Side-chain preferences of a minibinder against a HypC/HybG/HupF hydrogenase chaperone

The surface covered by this binder ran along a helical stretch of the target, where hydrophobic side chains lay among charged ones, and continued onto a neighbouring patch of strands and loops. The target was a HypC/HybG/HupF family hydrogenase formation chaperone, and the binder was a helical miniprotein of 86 residues. All structures and outcomes here were computed, and none was measured in an experiment.

Target sequence: MCLAYPGKVVKIDGNDGEVDFGGFTKKVNLMLMPEIKIGDYVLVHAGFAISKTTEEDAIETLTALKEIRDAFYEERREIHKEGV

Starting binder: SPLASYSPEEQRALMLMNRQLARAVRNVRSGRLSGREAVRAIKRAWREEGMDEGFEMMVDLMDNPDAQDELVELLEEAAALEAAQQ

Modelled complex:
């Protein structure tokens, strides 16, 4: 299964929504989720909102992603130290 | 498009990253792995698939403090490309 990225719906215009992924927004197709309201958290895959999630679940996922991102930085720093 | 600036091999590595990242997220959320252990598992899985260059590209993307925005865009674009090819 591919990663579905969590974000908060901040605007709805017909079948399109704007989803905030923790500092930037992208246009996301909401046609699969007609019940979604502004303020809801959704999981996004391939440009579509595919399910609704909770704020708690979204925060846990984003926190794990941040920890993984920070670990990528640590791996980068080890590469640079070895190359100096 | 940011994805279009990458070679076909790098684009394939980003698509594989989507699958590996989902596993890493589950493992970190559950406490089975730290972030460092999860990244090393991704690196190992990539090497077993012959995609070493893709990992170095991902490390470069993660070096930017704002790379979370760029990474999400790249992973979303790669997922859309993968879906269109099936």

Each candidate added mutations to the running best binder and was compared with it. Mutations were carried forward only where stated.

1. D63→T changed a helix 3 residue that lay against target Y73 and formed a salt bridge with target R76. The mutation was predicted to be advantageous and entered the running best. Threonine touched target F72, Y73 and R76, with a backbone hydrogen bond to Y73, and binder E73 gained a salt bridge to target K26. The compact, branched side chain may have suited these aromatic neighbours better than a carboxylate.

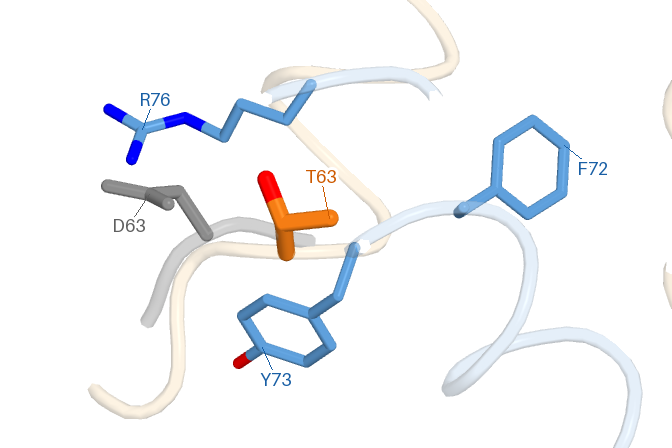
D63→T beside target F72, Y73 and R76, with the old side chain gray, the new one orange and target residues blue. In every panel, a dashed line is a polar contact in that particular model; the text counts only contacts that most of the models share.

2. R26→Q + E56→S removed charges from helices 1 and 3, at positions that only grazed target M1 and I79, respectively. The pair was predicted to be tolerated, with no clear gain. Glutamine still brushed target M1, while serine made no lasting contact. Both positions were probably too peripheral to matter much.

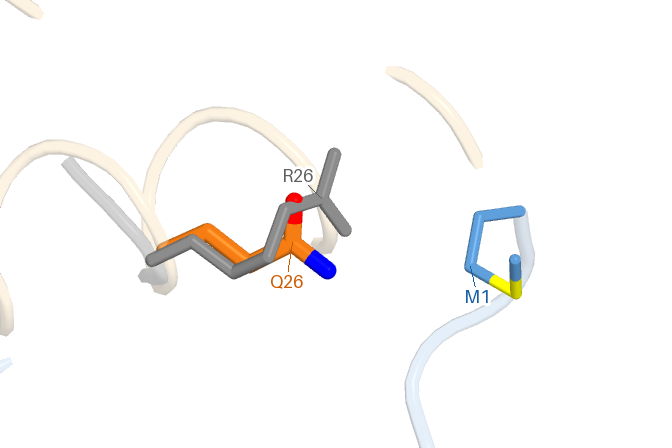
R26→Q near target M1.

3. A22→S + V59→I altered a helix 1 alanine resting on target C2 and L3, and a helix 3 valine against target F72 and R76. The predicted effect was neutral. Both replacements kept those partners, and serine added a hydrogen bond to the backbone of target L3. That bond may only have repaid the cost of taking a hydroxyl out of water.

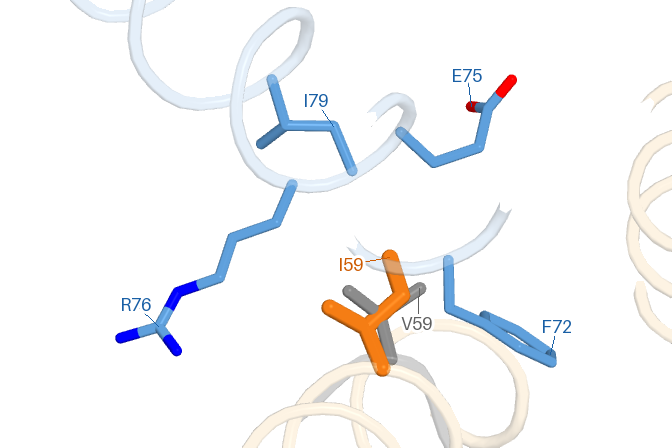
V59→I with target F72, E75, R76 and I79.

4. K43→H replaced the helix 2 lysine that formed a salt bridge with target E75. Histidine was predicted to be tolerated. It hydrogen-bonded to the same glutamate, suggesting that a polar partner was enough there.

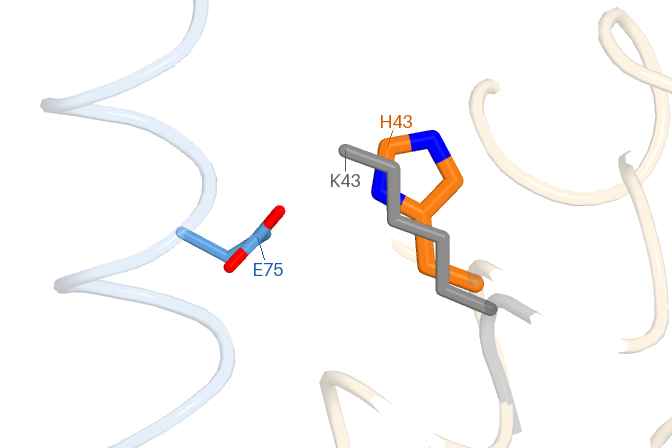
K43→H opposite target E75.

5. V72→M lengthened a helix 4 side chain that touched target Y5, F24 and K26. In the prediction, this candidate stayed level with the running best. Methionine kept target Y5 and F24 and exchanged K26 for F21, apparently an even trade.

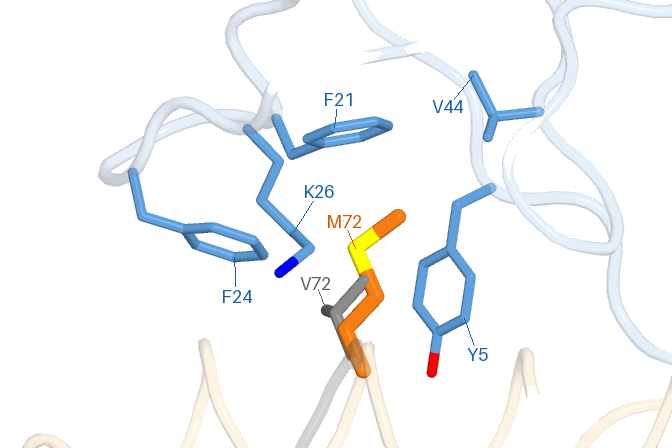
V72→M among target Y5, F21, F24, K26 and V44.

6. G35→A added a methyl group in helix 2, where glycine made a backbone hydrogen bond to target E67. The addition was predicted to be tolerated but brought no benefit. Alanine settled against target E67 and I68, so there seemed to be room for a small side chain.

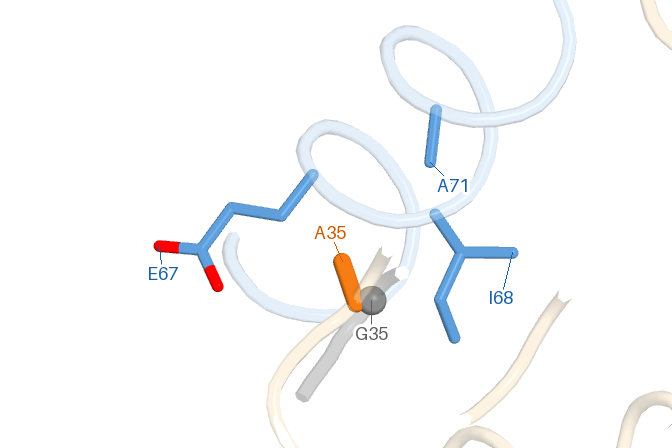
G35→A beside target E67, I68 and A71.

7. E56→K reversed the charge of a helix 3 residue in marginal contact with target I79. The reversal was predicted to be neutral. Lysine made the same faint contact, which, together with the earlier serine, suggested that charge mattered little here.

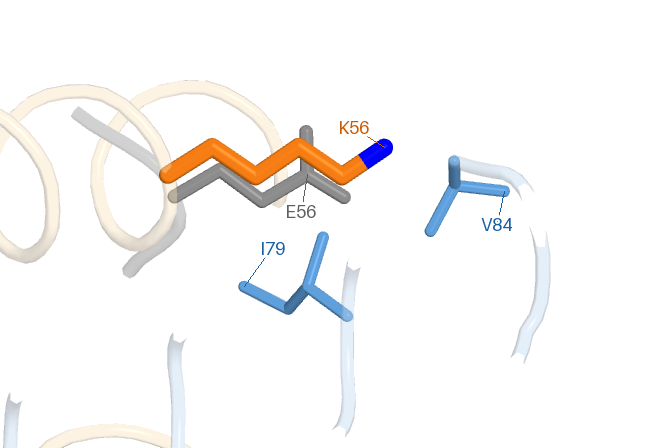
E56→K near target I79 and V84.

8. V28→L enlarged a helix 1 residue nestled among target A64, E67 and I68. This was predicted to be severely damaging. The binder could no longer be placed reliably on the target, leaving no new contacts to interpret. A plausible explanation was that leucine reached too far for the narrow space between the helices.

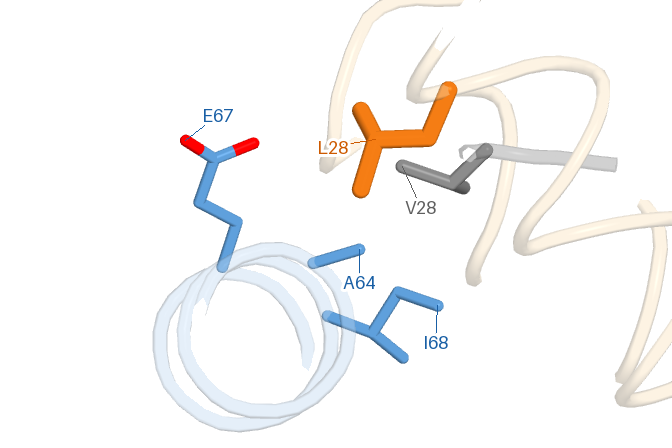
V28→L with target A64, E67 and I68.

9. F55→L removed a helix 3 aromatic ring that lay against target F72 and E75. Leucine was predicted to be tolerated. It had no persistent contact with the target, which implied that the ring was dispensable, perhaps because other binder residues also covered target F72.

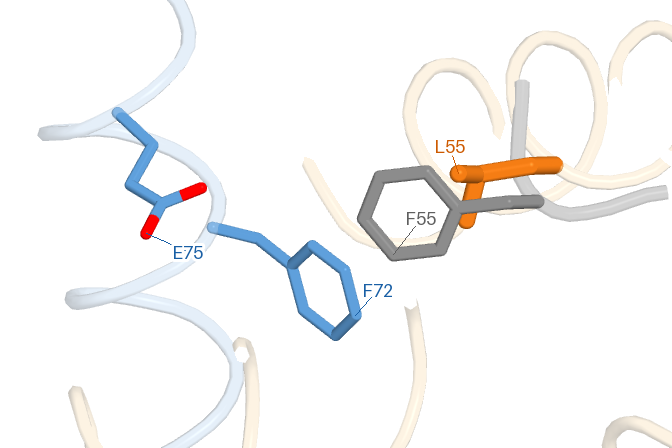
F55→L beside target F72 and E75.

10. Q68→M replaced a helix 4 glutamine that hydrogen-bonded to target R69. The prediction was essentially unchanged. Methionine leaned on target F24 and R69, while binder V72 lost touch with target K26. The new packing may have roughly balanced what was given up.

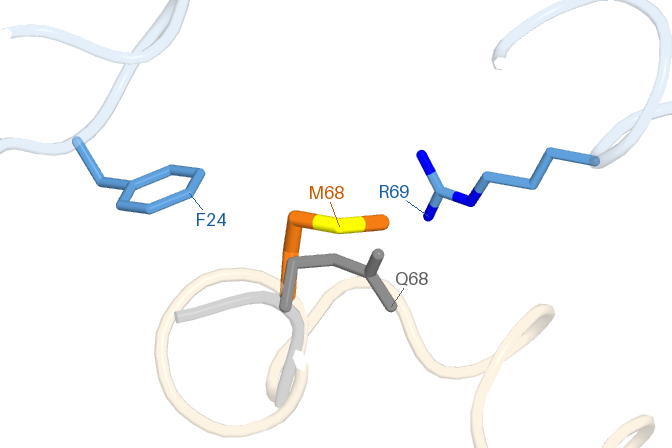
Q68→M with target F24 and R69.

11. I42→L + E76→K changed a helix 2 residue touching target F72 and a helix 4 residue skirting target V44, A46 and G47. Together they were predicted to be damaging. Leucine still met target F72 and lysine rested on target G47, but binder L21 lost contact with target L65. Either the altered branching or the reversed charge could have disturbed the fit, and neither was tested alone.

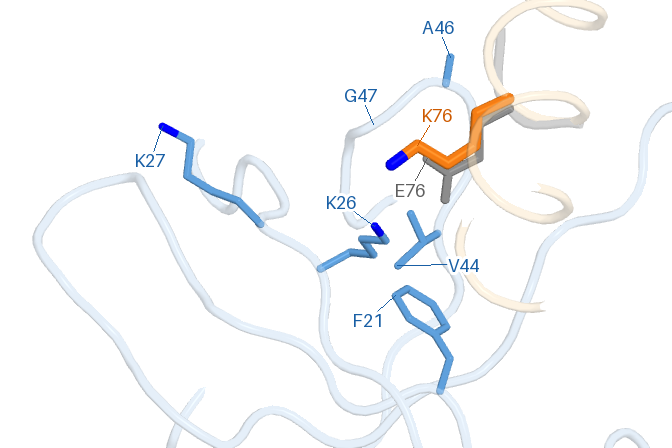
E76→K near target V44, A46 and G47.

12. K43→H + Q68→W replaced the salt-bridge partner of target E75 and the hydrogen-bond partner of target R69. This combination was predicted to be tolerated. Histidine again bonded to target E75, and tryptophan lay against target L65 and R69. Losses elsewhere may have offset that packing, since binder L21 left target L3 and L65, and binder R36 lost its salt bridge to target E74.

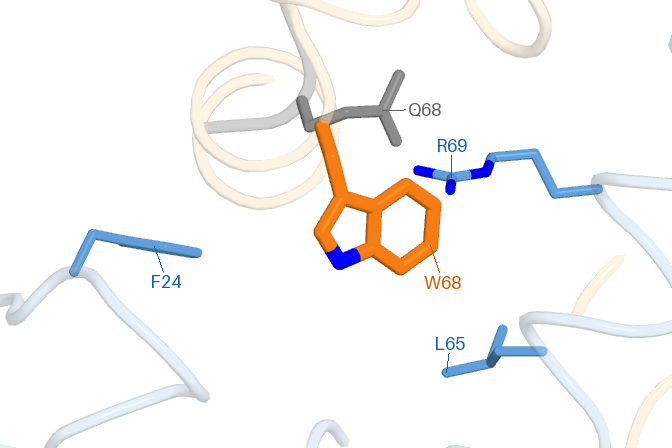
Q68→W among target F24, L65 and R69.

13. M58→F put a ring in helix 3 where methionine touched target F72. A neutral outcome was predicted. Phenylalanine met the same residue, and pairing the rings apparently offered nothing beyond the existing hydrophobic contact.

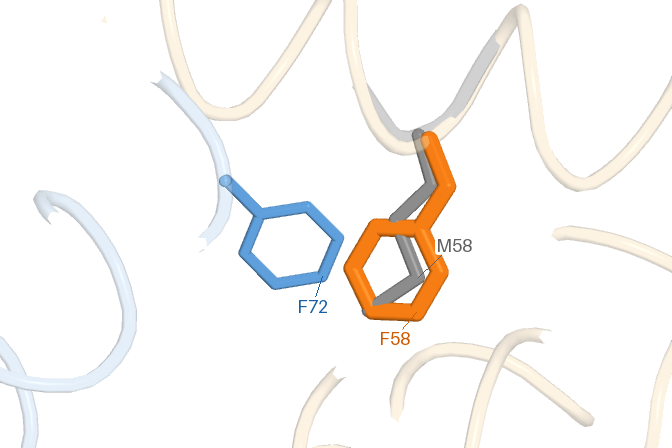
M58→F next to target F72.

14. D69→G + V72→M changed helix 4, where aspartate touched target F24 and valine touched target Y5, F24 and K26. The pair was predicted to be advantageous, and both joined D63→T in the running best. Glycine only brushed target F24 and K26, while methionine reached target Y5, F21, F24 and V44. Some helix 1 contacts with target C2 and L3 disappeared. Because V72→M alone had been neutral, the gain seemed to need D69→G, either in itself or because it let methionine settle deeper into the hydrophobic patch.

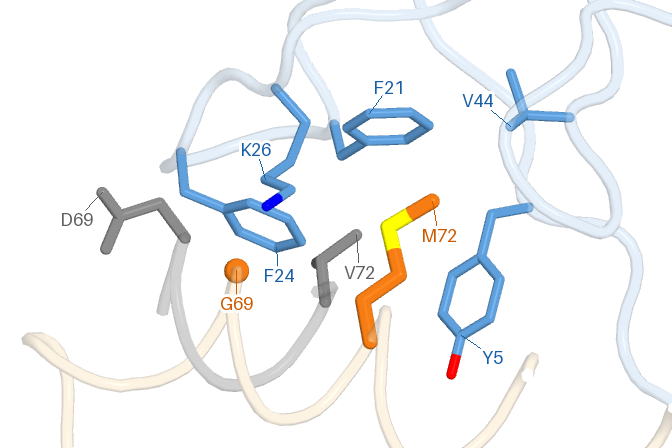
D69→G + V72→M with target Y5, F21, F24, K26 and V44.

15. W46→F shrank a helix 2 aromatic residue that had no stable contact with the target. Predicted to be advantageous, it was added to the running best. Phenylalanine made no stable contact either, but binder M17, L21 and M62 gained packing against target F72, I68 and R69, respectively, while binder M58 left target F72. The effect was probably indirect, through repacking of the binder's own helices.

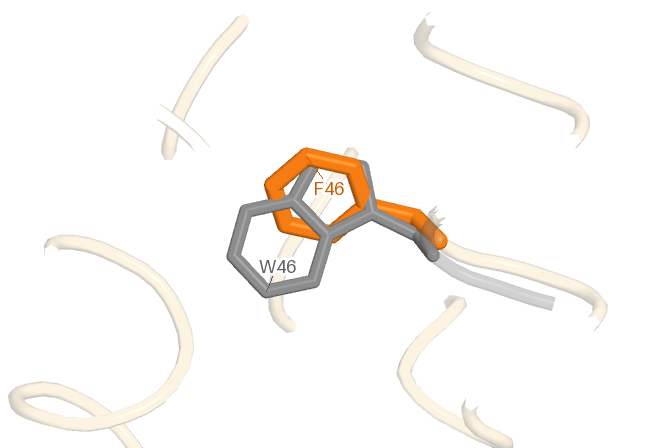
W46→F in the binder, with no target residue close enough to be drawn.

16. V39→D introduced a charge at a helix 2 position touching target A71 and F72. Aspartate was predicted to be tolerated. It kept both partners and also sat against the like-charged target E75. New contacts from binder F55 and E56 to target I79 may have compensated, though the contacts did not clearly explain the tolerance.

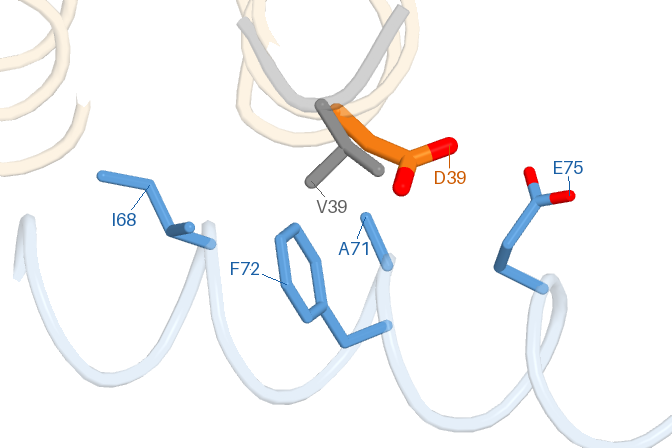
V39→D beside target I68, A71, F72 and E75.

17. R36→N + E73→N replaced residues in helices 2 and 4 that formed salt bridges with target E74 and K26, respectively. The double mutation was predicted to be neutral. Binder N36 only grazed target A71 and E74, while binder N73 hydrogen-bonded to target K26. The bridges probably contributed little, as is common where water competes for the charges.

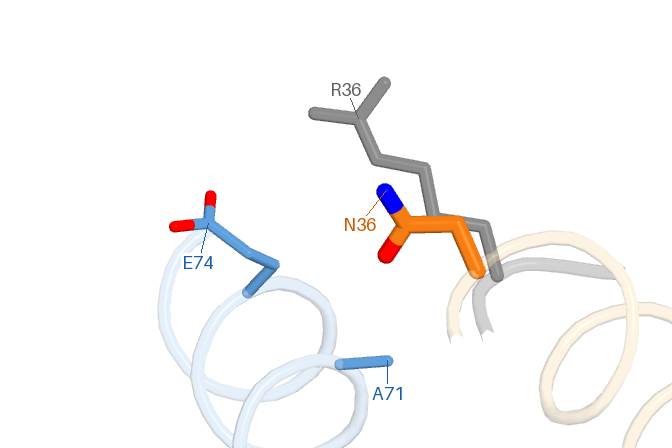
R36→N near target A71 and E74.

18. V25→E placed a longer, acidic side chain in helix 1, where valine contacted target L3 and L65. It was predicted to be tolerated, without improvement. Glutamate kept both contacts and hydrogen-bonded to target T61, while binder R29 lost its packing against target E60 and T61. Its methylene groups likely stood in for valine while the carboxylate found a polar partner.

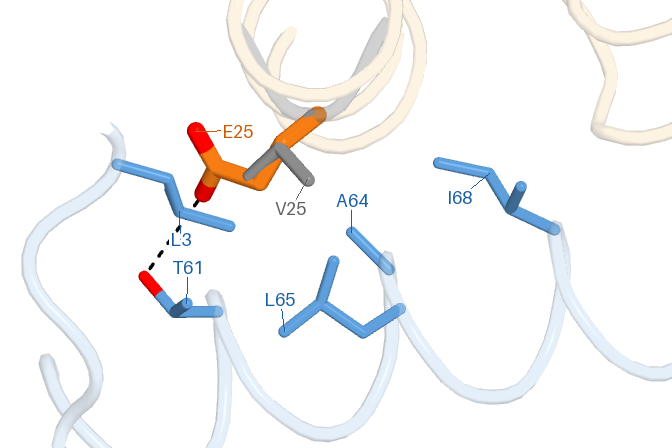
V25→E among target L3, T61, A64, L65 and I68.

The overall best was candidate 15, carrying W46→F + D63→T + D69→G + V72→M. It was predicted to be far better than the starting binder, and its interface was modelled with confidence.

Final binder: SPLASYSPEEQRALMLMNRQLARAVRNVRSGRLSGREAVRAIKRAFREEGMDEGFEMMVDLMTNPDAQGELMELLEEAAALEAAQQ

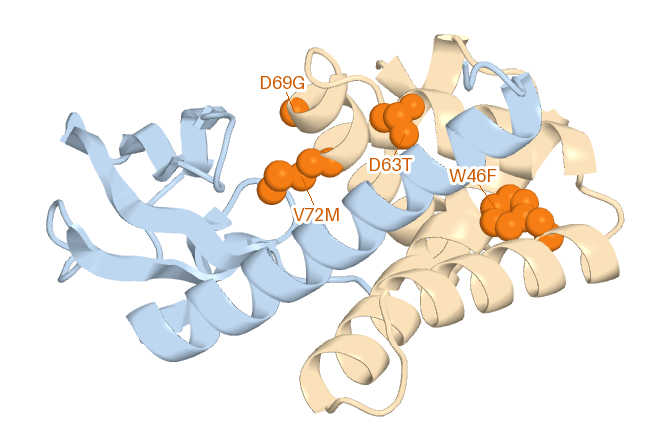
The final complex, with the target pale blue, the binder pale orange and side chains that differ from the start as orange spheres.

The predictions favored a binder that covered the target's helical face, especially L65, I68 and F72, with nonpolar side chains such as binder M17, L21, I42, V59 and M62. They preferred a compact valine at binder position 28 and threonine over aspartate at 63. On the patch formed by target Y5, F21, F24 and V44, they favored binder M72 together with G69. Away from direct contact, phenylalanine did better than tryptophan at binder position 46.

Binder R29, R36, K43 and E73 supplied complementary charges, although the last three accepted neutral polar replacements and R29 was never varied. Binder positions 25 and 39 accepted acidic residues, and extra aromatic bulk at 58 or 68 brought no predicted gain. The changes to avoid, by these predictions, were leucine at binder position 28 above all, and the combination I42→L + E76→K.